# Side-chain changes in a minibinder for aspartate kinase

On aspartate kinase from Synergistales, a helix and a neighboring strand form a largely nonpolar surface. A helical minibinder of 74 residues covers it with its first two helices. All structures and outcomes here are computed, and none rests on a binding measurement.

Target sequence: MSMMRIVWDGEVAKVAVLGVPDTPGIAAALFSALAGRGVAAEMIVQSVMRGQVNDIAFLVRKEYLGEAIEVCRRSVREMGAQGVAFDSEIGKITLEGAPVAEDPAIPARMFSVLAEGSVNIDMISSTDRNITCVVSSADSERAVRALEKAFG

Starting binder sequence: SIKRELKKALFWMQTAHLLEGDSPQIIELKRFINQQFNRHMAEVGRLTGTKYDVNNMTIDEKIKLVKKLLDELN

Folding the sequences together gives this model.
């Protein structure tokens, strides 16, 4: 009997601040600015790096994407980052109820299933109980079905 | 804590060890996982004042290193 569930959330968008200088406090300043505009950032992760400069990526609710972009563009000018990118054609797939901290075979199986389906994973995050992968909306139905078959 | 970060680093390398094949998706997944490992090891380095040069290590070497460091905390 499976205690795990596959959950899709397509109401998110990704924002990335590209080429962030390696300066202490830069991420805190960015997220303070977002909070000041009432924009909740979630799943804040470092994504693919270019050389020695890191990109800061995160999700926002789609309805706040415009405000998030505006804040990020102002912050780019202030911090000296290279630019802002965004993608609204994504969603989160979460494997809920996974004993992630205890069993690396569980995330390995999730990733293998997605790879077998030729689903590119844009962002990965985990807690003690959940694994979340960001994928393209175009892949959502195929990805959810494959994962439900593997874990259902 | 140092122990928590090392356990997370170990978890990620054990996950990567279980991924088989050389498809573009698997290659990118191993790259994401290696970034997670590097982040946890950087935090361990910050907390201990030690710089760990792990960039040229294999997955097996990384697992061995982290297990050694975890054993030294006991």
């Amino acid at each position: 009997m499976s205690m795990m569930r596959i959950v899709w959330d397509g109401e998110v968008a990704k924002v990335a601040v590209l080429g962030v200088p390696d300066t202490p406090g830069i991420a805190a300043a960015l997220f303070s600015a977002l909070a000041g505009r009432g924009v909740a950032a979630e799943m804040i992760v470092q994504s693919v790096m270019r050389g020695q400069v890191n990109d800061i990526a995160f999700l926002v609710r789609k309805e706040y994407l415009g405000e998030a972009i505006e804040v990020c563009r102002r912050s780019v000018r202030e911090m000296g980052a290279q630019g802002v990118a965004f993608d609204s054609e994504i969603g989160k797939i979460t494997l809920e109820g996974a004993p992630v901290a205890e069993d690396p075979a569980i995330p390995a199986r999730m990733f293998s299933v997605l790879a077998e389906g030729s689903v590119n994973i844009d962002m990965i995050s985990s807690t003690d109980r959940n694994i979340t992968c960001v994928v393209s909306s175009a892949d959502s139905e195929r990805a959810v079905r494959a994962l439900e078959k593997a874990f259902g | 804590s140092i122990k928590r970060e090392l356990k997370k680093a170990l978890f990620w390398m054990q996950t990567a060890h279980l991924l088989e094949g050389d498809s573009p998706q698997i290659i990118e997944l191993k790259r994401f996982i290696n970034q997670q490992f590097n982040r946890h090891m950087a935090e361990v380095g910050r907390l201990t004042g030690t710089k760990y040069d792990v960039n040229n290590m294999t997955i097996d070497e990384k697992i061995k290193l982290v297990k050694k460091l975890l054993d030294e905390l006991n």

The binder's first helix lies along target Pro104, Pro107, Ala108 and Phe111. Its second helix also meets Phe111 and reaches target Ala115, Asn120, Ile121 and Ile124. Every mutation is made in the binder, and each mutant is built from and compared with the best design so far.

## 1. Positions 12 and 32

Tryptophan 12 to asparagine is paired with phenylalanine 32 to tyrosine. The original rings rest on target Phe111 and Ile124, respectively. The pair is predicted to destabilize the complex and is dropped. No reliable binding arrangement emerges. Both mutations make nonpolar contacts more polar, so either could be responsible.

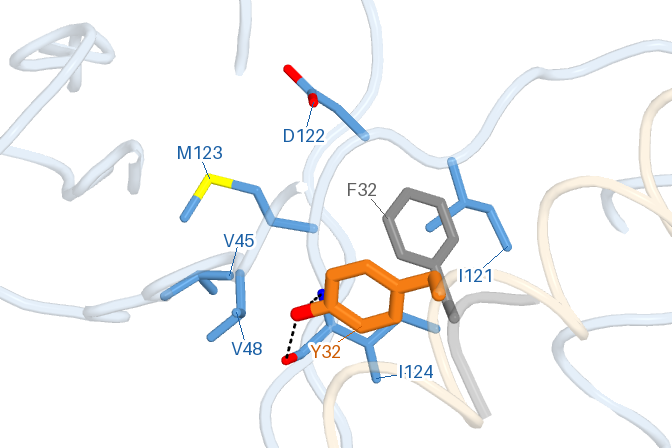
Phenylalanine 32 to tyrosine near target Ile121 and Ile124, with the old side chain gray, the new one orange and target residues blue. Here and below, any dashes link polar atoms that lie close in one sampled model; the text goes by what most predictions agree on, which may be fewer bonds.

## 2. Position 33

Isoleucine 33 to threonine shortens a second-helix side chain that touches target Phe111. The mutation is predicted to stabilize the complex and is kept. Thr33 makes no steady target contact, so the contacts leave the gain unexplained.

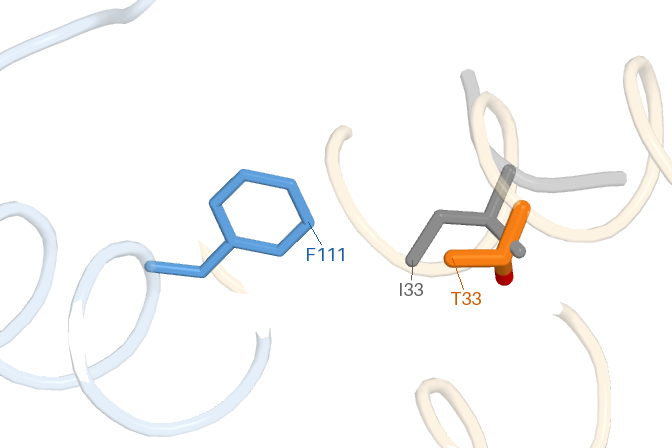
Isoleucine 33 to threonine beside target Phe111.

## 3. Positions 25 and 29

This mutant changes glutamine 25 to leucine and leucine 29 to tyrosine. Gln25 touches target Ala115 and Ser118 and hydrogen-bonds to Asn120, while Leu29 lies against target Phe111 and Ile121. Strong destabilization is predicted, and neither mutation is retained. The binder cannot be placed with confidence. Leucine lacks the hydrogen-bonding amide, and tyrosine may crowd its neighbors.

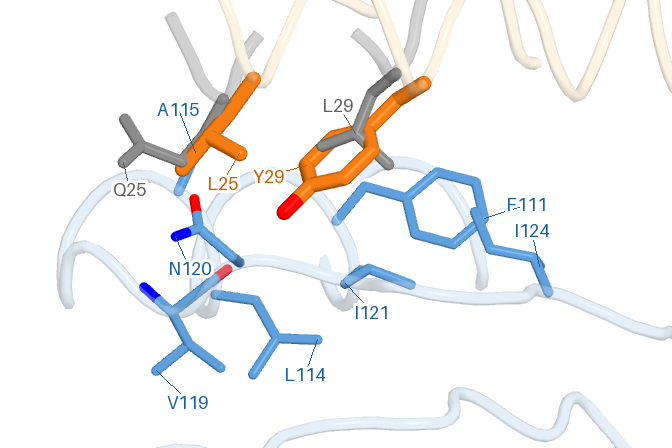
Glutamine 25 to leucine and leucine 29 to tyrosine near target Phe111, Ala115, Asn120 and Ile121.

## 4. Position 39

Arginine 39 to methionine removes a second-helix charge that has no steady target partner. Predicted to stabilize the complex, this mutant becomes the best design so far. Met39 also lacks a steady partner at this stage, so no direct contact accounts for the benefit.

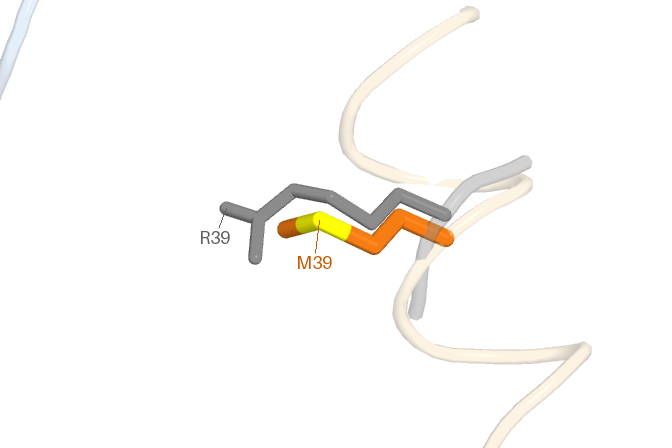
Arginine 39 to methionine, with no target residue near enough to show.

## 5. Positions 33 and 55

Threonine 33 to isoleucine restores the starting residue, alongside asparagine 55 to aspartate in a loop. Neither outgoing residue touches the target consistently. Together the mutations are predicted to stabilize the complex, and both carry forward.

The binder shifts, setting Ile33 against target Phe111 and Ile124, while Asp55 grazes target Met49 and Arg50. Trp12 gains target Ile124 and Ser125, Phe32 gains target Ile121, and Phe11 loses target Val100 and Asp103. Fuller packing along the strand or attraction between Asp55 and target Arg50 may help, but the two contributions cannot be separated.

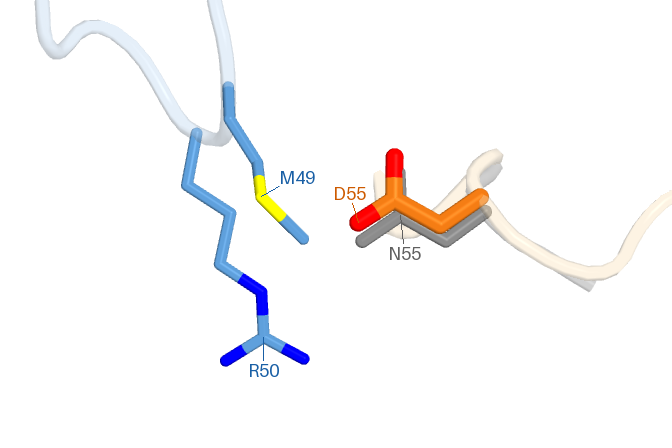
Asparagine 55 to aspartate near target Met49 and Arg50, with the old binder superimposed on the new pose.

## 6. Positions 15 and 18

Threonine 15 to isoleucine and leucine 18 to valine alter the first helix. Thr15 sits against target Pro107, Ala108 and Phe111, and Leu18 against target Pro104, Ala105 and Ala108. The combination is predicted to destabilize the complex greatly and is discarded. No dependable pose is found. Isoleucine may be too large for this close approach of helices, or valine too short and too poor a helix former.

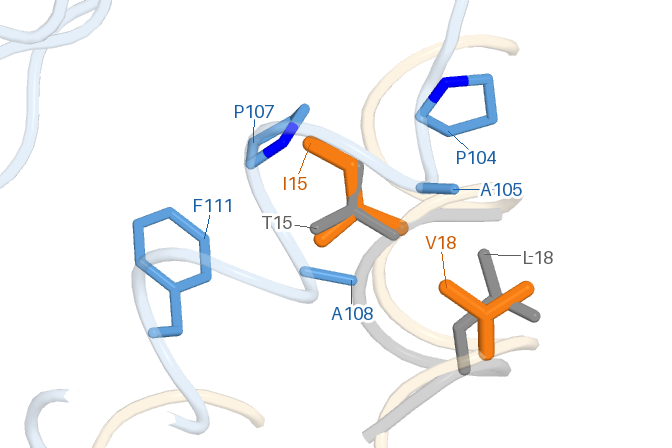
Threonine 15 to isoleucine and leucine 18 to valine facing target Pro104, Ala108 and Phe111.

## 7. Positions 4 and 8

Arginine 4 to asparagine accompanies lysine 8 to tyrosine, early in the first helix. Arg4 forms a salt bridge with target Asp128, and Lys8 brushes target Ala101 and Ser126 through Asp128. The prediction is a much less stable complex, so both are set aside.

Asn4 has no steady contact, although Tyr8 touches target Ala101 and hydrogen-bonds to Asp128. Phe11 regains target Val100, but Trp12 loses target Ile124 and Ser125, and Phe32 loses target Ile121. Poorer strand packing and the removal of two positive charges near an aspartate are plausible causes.

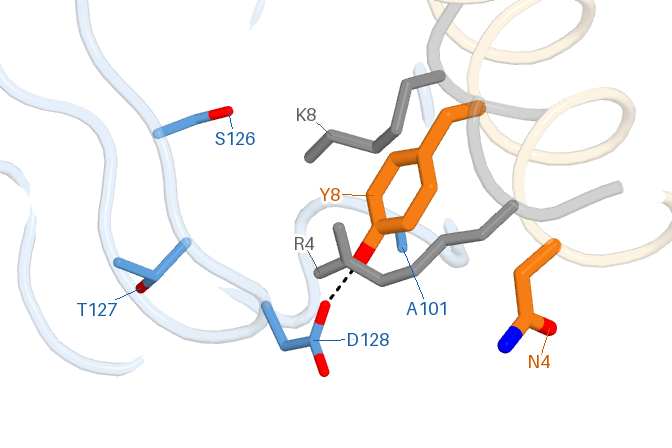
Arginine 4 to asparagine and lysine 8 to tyrosine near target Ala101 and Asp128.

## 8. Positions 11 and 12

Phenylalanine 11 to valine and tryptophan 12 to isoleucine replace adjacent rings. Phe11 contacts target Ala101, Pro104, Pro107 and Ile131, while Trp12 spans target Phe111 and Ile124 through Ser126. These mutations are predicted to destabilize the complex severely and go no further. The binder's placement becomes uncertain, perhaps because the smaller, branched side chains cannot fill the vacated space.

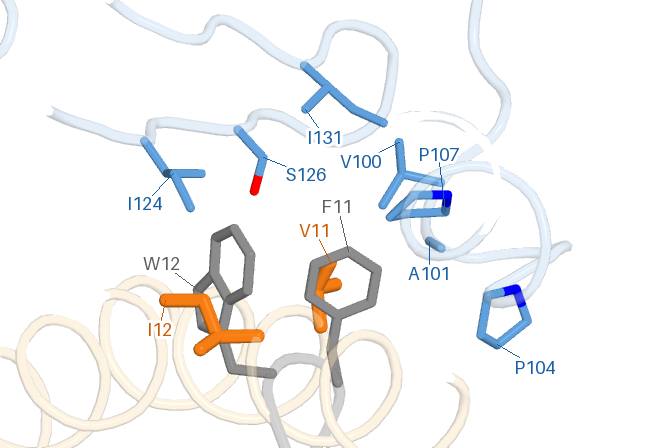
Phenylalanine 11 to valine and tryptophan 12 to isoleucine among target Pro104, Pro107, Ile124 and Ile131.

## 9. Positions 11 and 38

Phenylalanine 11 to threonine replaces the same ring beside the target's prolines. It comes with asparagine 38 to leucine, where the second helix lightly touches target Val48. Predicted stability is essentially unchanged, and the best design so far stands.

Thr11 touches target Pro104 and hydrogen-bonds to the backbone of Ala101, and Thr15 gains a hydrogen bond to the backbone of target Pro104. Leu38 remains peripheral. The new bonds may offset lost packing. Since the ring at 11 is dispensable here, Trp12 looks the likelier loss in mutant 8.

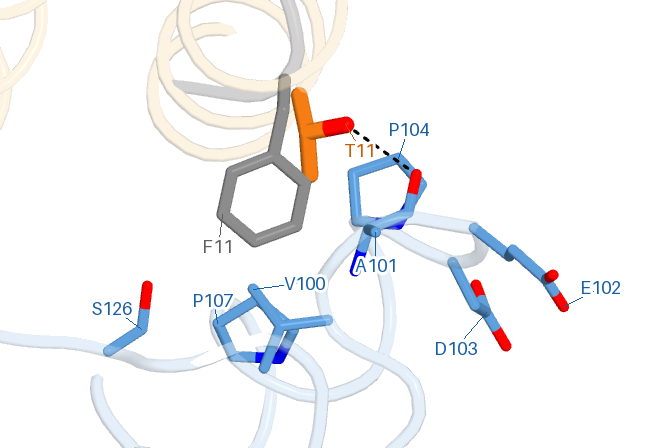
Phenylalanine 11 to threonine near target Ala101, Pro104 and Pro107.

## 10. Positions 4 and 33

Arginine 4 to glutamine alters the partner of target Asp128, and isoleucine 33 to methionine that of target Phe111 and Ile124. The pair is predicted to destabilize the complex and is not kept. In a shifted pose, Gln4 has no steady contact, Met33 retains only target Phe111, and Trp12 loses target Phe111, Ser125 and Ser126. Disturbed tryptophan packing may be the main cost.

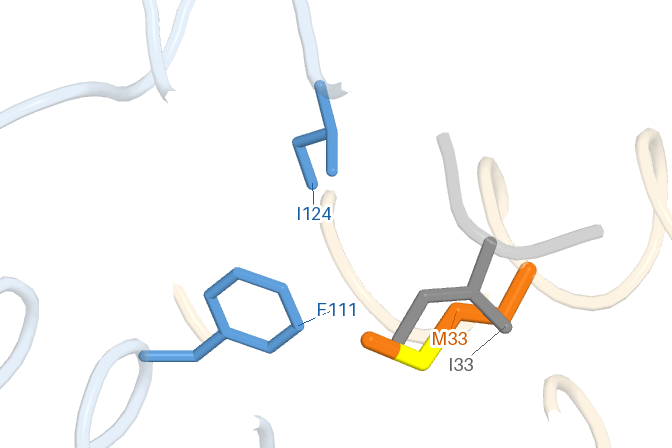
Isoleucine 33 to methionine beside target Phe111 and Ile124.

## 11. Positions 28 and 29

Glutamate 28 to asparagine joins leucine 29 to alanine in the second helix. Glu28 skims target Ile121, whereas Leu29 presses against target Phe111 and Ile121. The complex is predicted to be stabilized, and both mutations are adopted.

Asn28 hydrogen-bonds to the backbone of target Ile121, while Ala29 scarcely reaches leucine's partners. Phe32 adds target Met123 and Gln35 adds target Val45, though Gln25 loses its bond to target Asn120. The new backbone bond, or the removal of negative charge near target Asp122, may outweigh these losses.

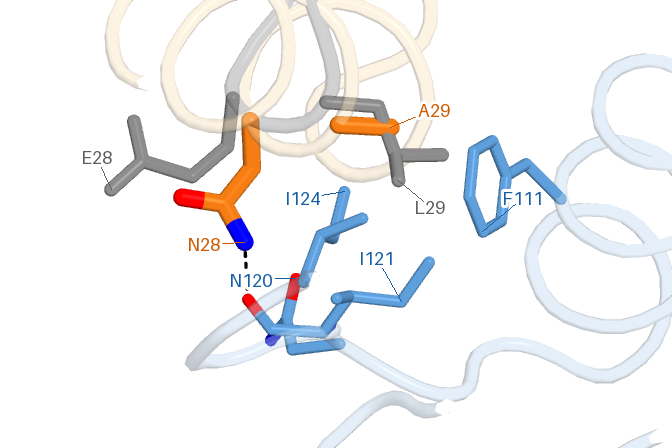
Glutamate 28 to asparagine and leucine 29 to alanine near target Phe111 and Ile121.

## 12. Positions 29 and 32

Alanine 29 to glutamate is combined with phenylalanine 32 to leucine. Ala29 only grazes target Phe111 and Ile121, and Phe32 covers target Ile121 through Ile124. This pairing is predicted to stabilize the complex and carries forward.

Glu29 lies against target Phe111 and Ile121, probably through its methylene groups, and Leu32 keeps target Ile121, Asp122 and Ile124. Gln25 recovers its bond to target Asn120, while Leu19 loses target Phe111 and Gln35 loses target Val45. Lengthening one side chain while shrinking its neighbor may seat the helix better.

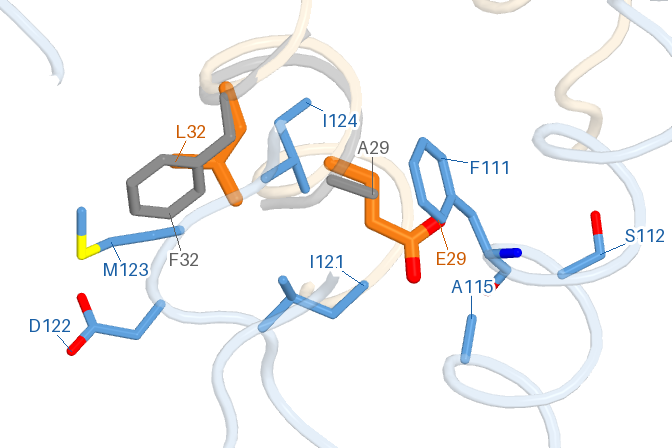
Alanine 29 to glutamate and phenylalanine 32 to leucine facing target Phe111, Ile121 and Ile124.

## 13. Position 68

Lysine 68 to glutamate reverses a third-helix charge with no steady target contact. The predicted effect is neutral, so lysine stays. Glu68 likewise finds no partner, consistent with a position outside the interface.

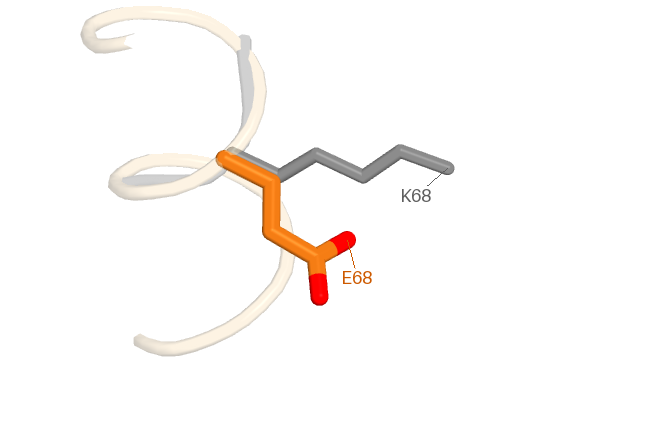
Lysine 68 to glutamate, with no target residue close enough to draw.

## 14. Positions 25 and 26

Glutamine 25 to methionine and isoleucine 26 to asparagine change two neighbors of target Ala115. Gln25 also meets target Ser118 and bonds to Asn120. A large destabilization is predicted, and the mutant is dropped. It has no trustworthy pose, possibly because one mutation removes a hydrogen-bonding group and the other makes a nonpolar contact polar.

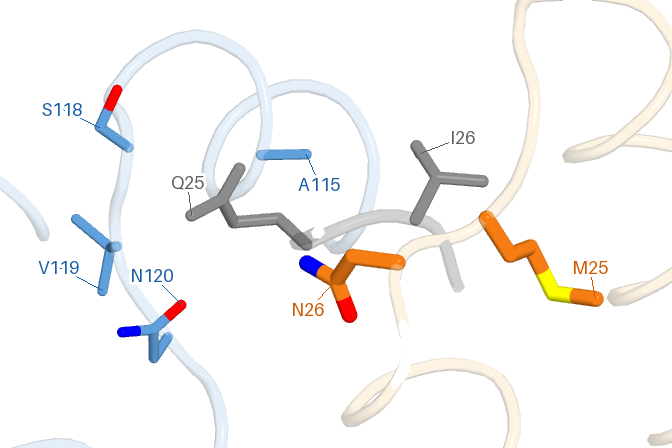
Glutamine 25 to methionine and isoleucine 26 to asparagine, overlaid on the earlier pose near target Ala115 and Asn120.

## 15. Positions 25 and 32

Glutamine 25 to phenylalanine replaces the partner of target Asn120, while leucine 32 to histidine alters the contact with target Ile121, Asp122 and Ile124. The two are predicted to destabilize the complex sharply and are rejected. The binding geometry is unresolved. A bulky ring in place of the amide, or a polar ring against the isoleucines, could explain the result.

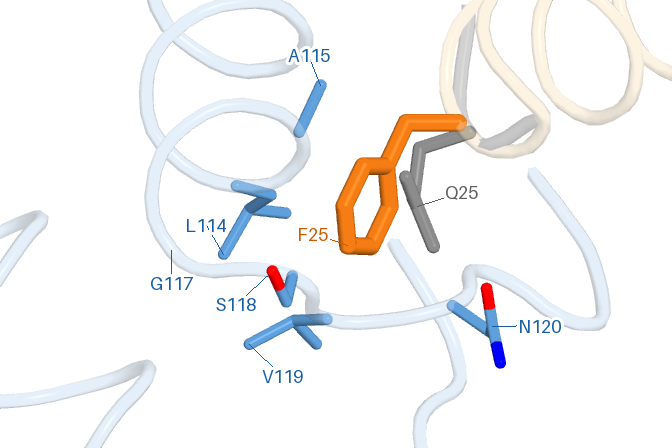
Glutamine 25 to phenylalanine, overlaid on the earlier pose near target Ala115, Ser118 and Asn120.

## 16. Position 18

Leucine 18 to arginine adds charge where the binder touches target Pro104, Ala105 and Ala108. The complex is predicted to be about as stable as before, and leucine remains. Arg18 keeps the same partners, suggesting that its hydrocarbon stem can stand in for leucine.

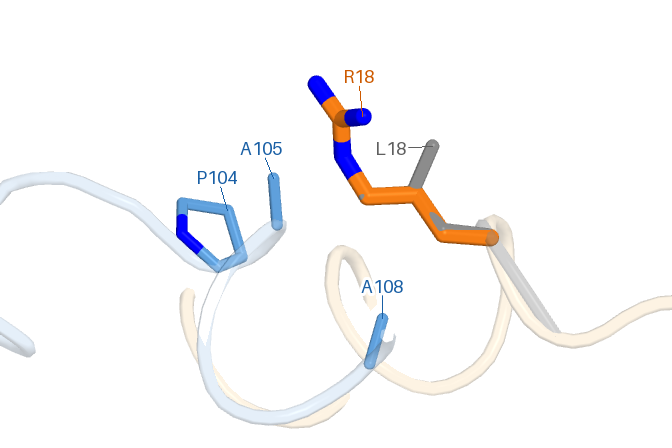
Leucine 18 to arginine beside target Pro104, Ala105 and Ala108.

## 17. Position 32

Leucine 32 to valine shortens the side chain over target Ile121, Asp122 and Ile124. Predicted stability hardly moves, and the mutation is not adopted. Val32 touches target Met123 and Ile124, while Arg4 loses its salt bridge. Nonpolar cover for target Ile124 may be sufficient here.

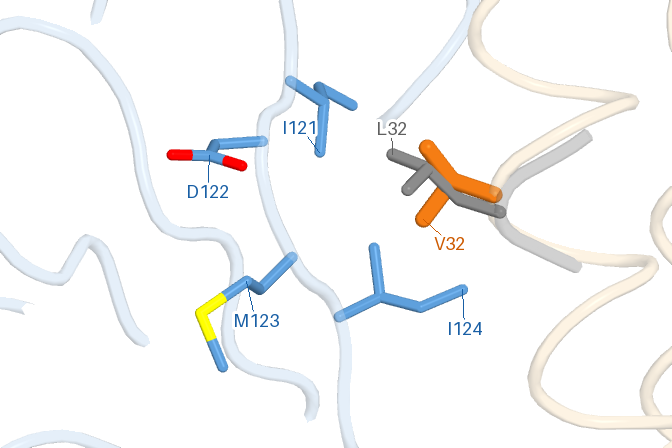
Leucine 32 to valine along target Ile121 through Ile124.

## 18. Positions 4 and 8

Arginine 4 to proline is coupled with lysine 8 to methionine. Arg4 pairs with target Asp128, and Lys8 brushes target Ser126 and Thr127. No appreciable change in stability is predicted, so neither is kept. Pro4 has no steady contact, and Met8 just reaches target Ser126. The salt bridge thus seems dispensable, which points toward disturbed packing in mutants 7 and 10.

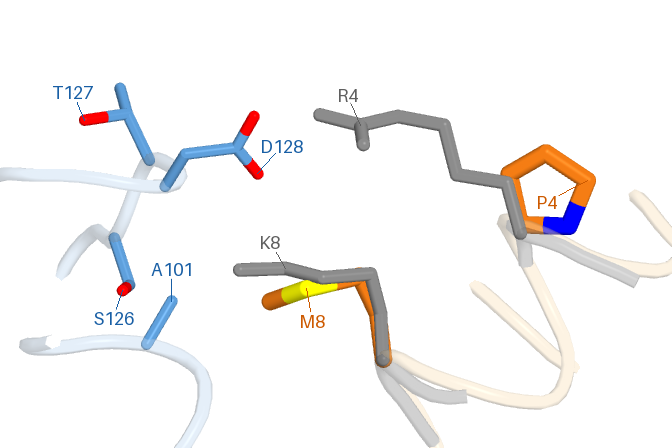
Arginine 4 to proline and lysine 8 to methionine near target Ser126 and Asp128.

## The resulting design

The best design overall is mutant 12, predicted to form a far more stable complex than the starting binder, with a confidently modelled interface. It carries glutamate 28 to asparagine, leucine 29 to glutamate, phenylalanine 32 to leucine, arginine 39 to methionine and asparagine 55 to aspartate.

Final binder sequence: SIKRELKKALFWMQTAHLLEGDSPQIINEKRLINQQFNMHMAEVGRLTGTKYDVDNMTIDEKIKLVKKLLDELN

In this model, Met39 rests on target Val45 and Gln46. Binder Gln36, Asn38 and Asp55 hydrogen-bond to the target backbone at Ile124, Val48 and Arg50, respectively.

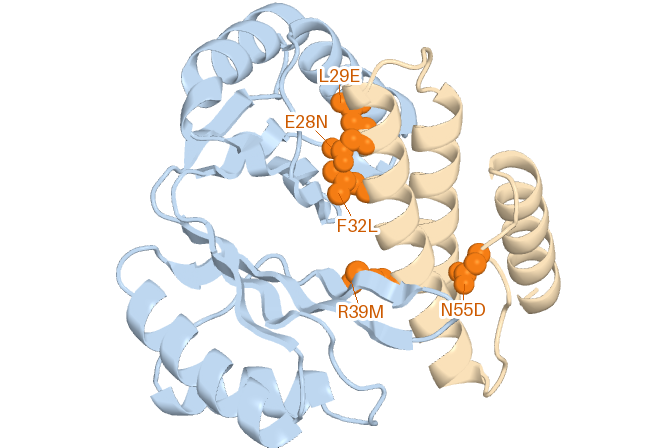
The final complex, with the target pale blue, the binder pale orange and side chains that differ from the start as orange spheres.

## What this target wants from a binder

The predictions favor nonpolar cover over target Phe111, Ile121 and Ile124, supplied by Trp12, Ile33, the stem of Glu29, and leucine or valine at 32. Along the target helix, they favor compact Thr15, nonpolar Ile26 and a side chain with the reach of leucine or arginine at 18. Around this core they favor hydrogen-bonding amides at binder positions 25 and 28, methionine over arginine at 39, and Asp55 near target Arg50. Binder positions 4, 8, 11, 38 and 68 each tolerate at least one alternative.

The changes to avoid are replacing Trp12 or Gln25, placing polar rings at 29 or 32, making 26 polar, and enlarging 15 while shortening 18. Tyrosine at 8 and methionine at 33 also warrant caution, since both accompany poorer Trp12 packing. All of these warnings come from paired mutations, so the predicted cost of any single one remains an inference.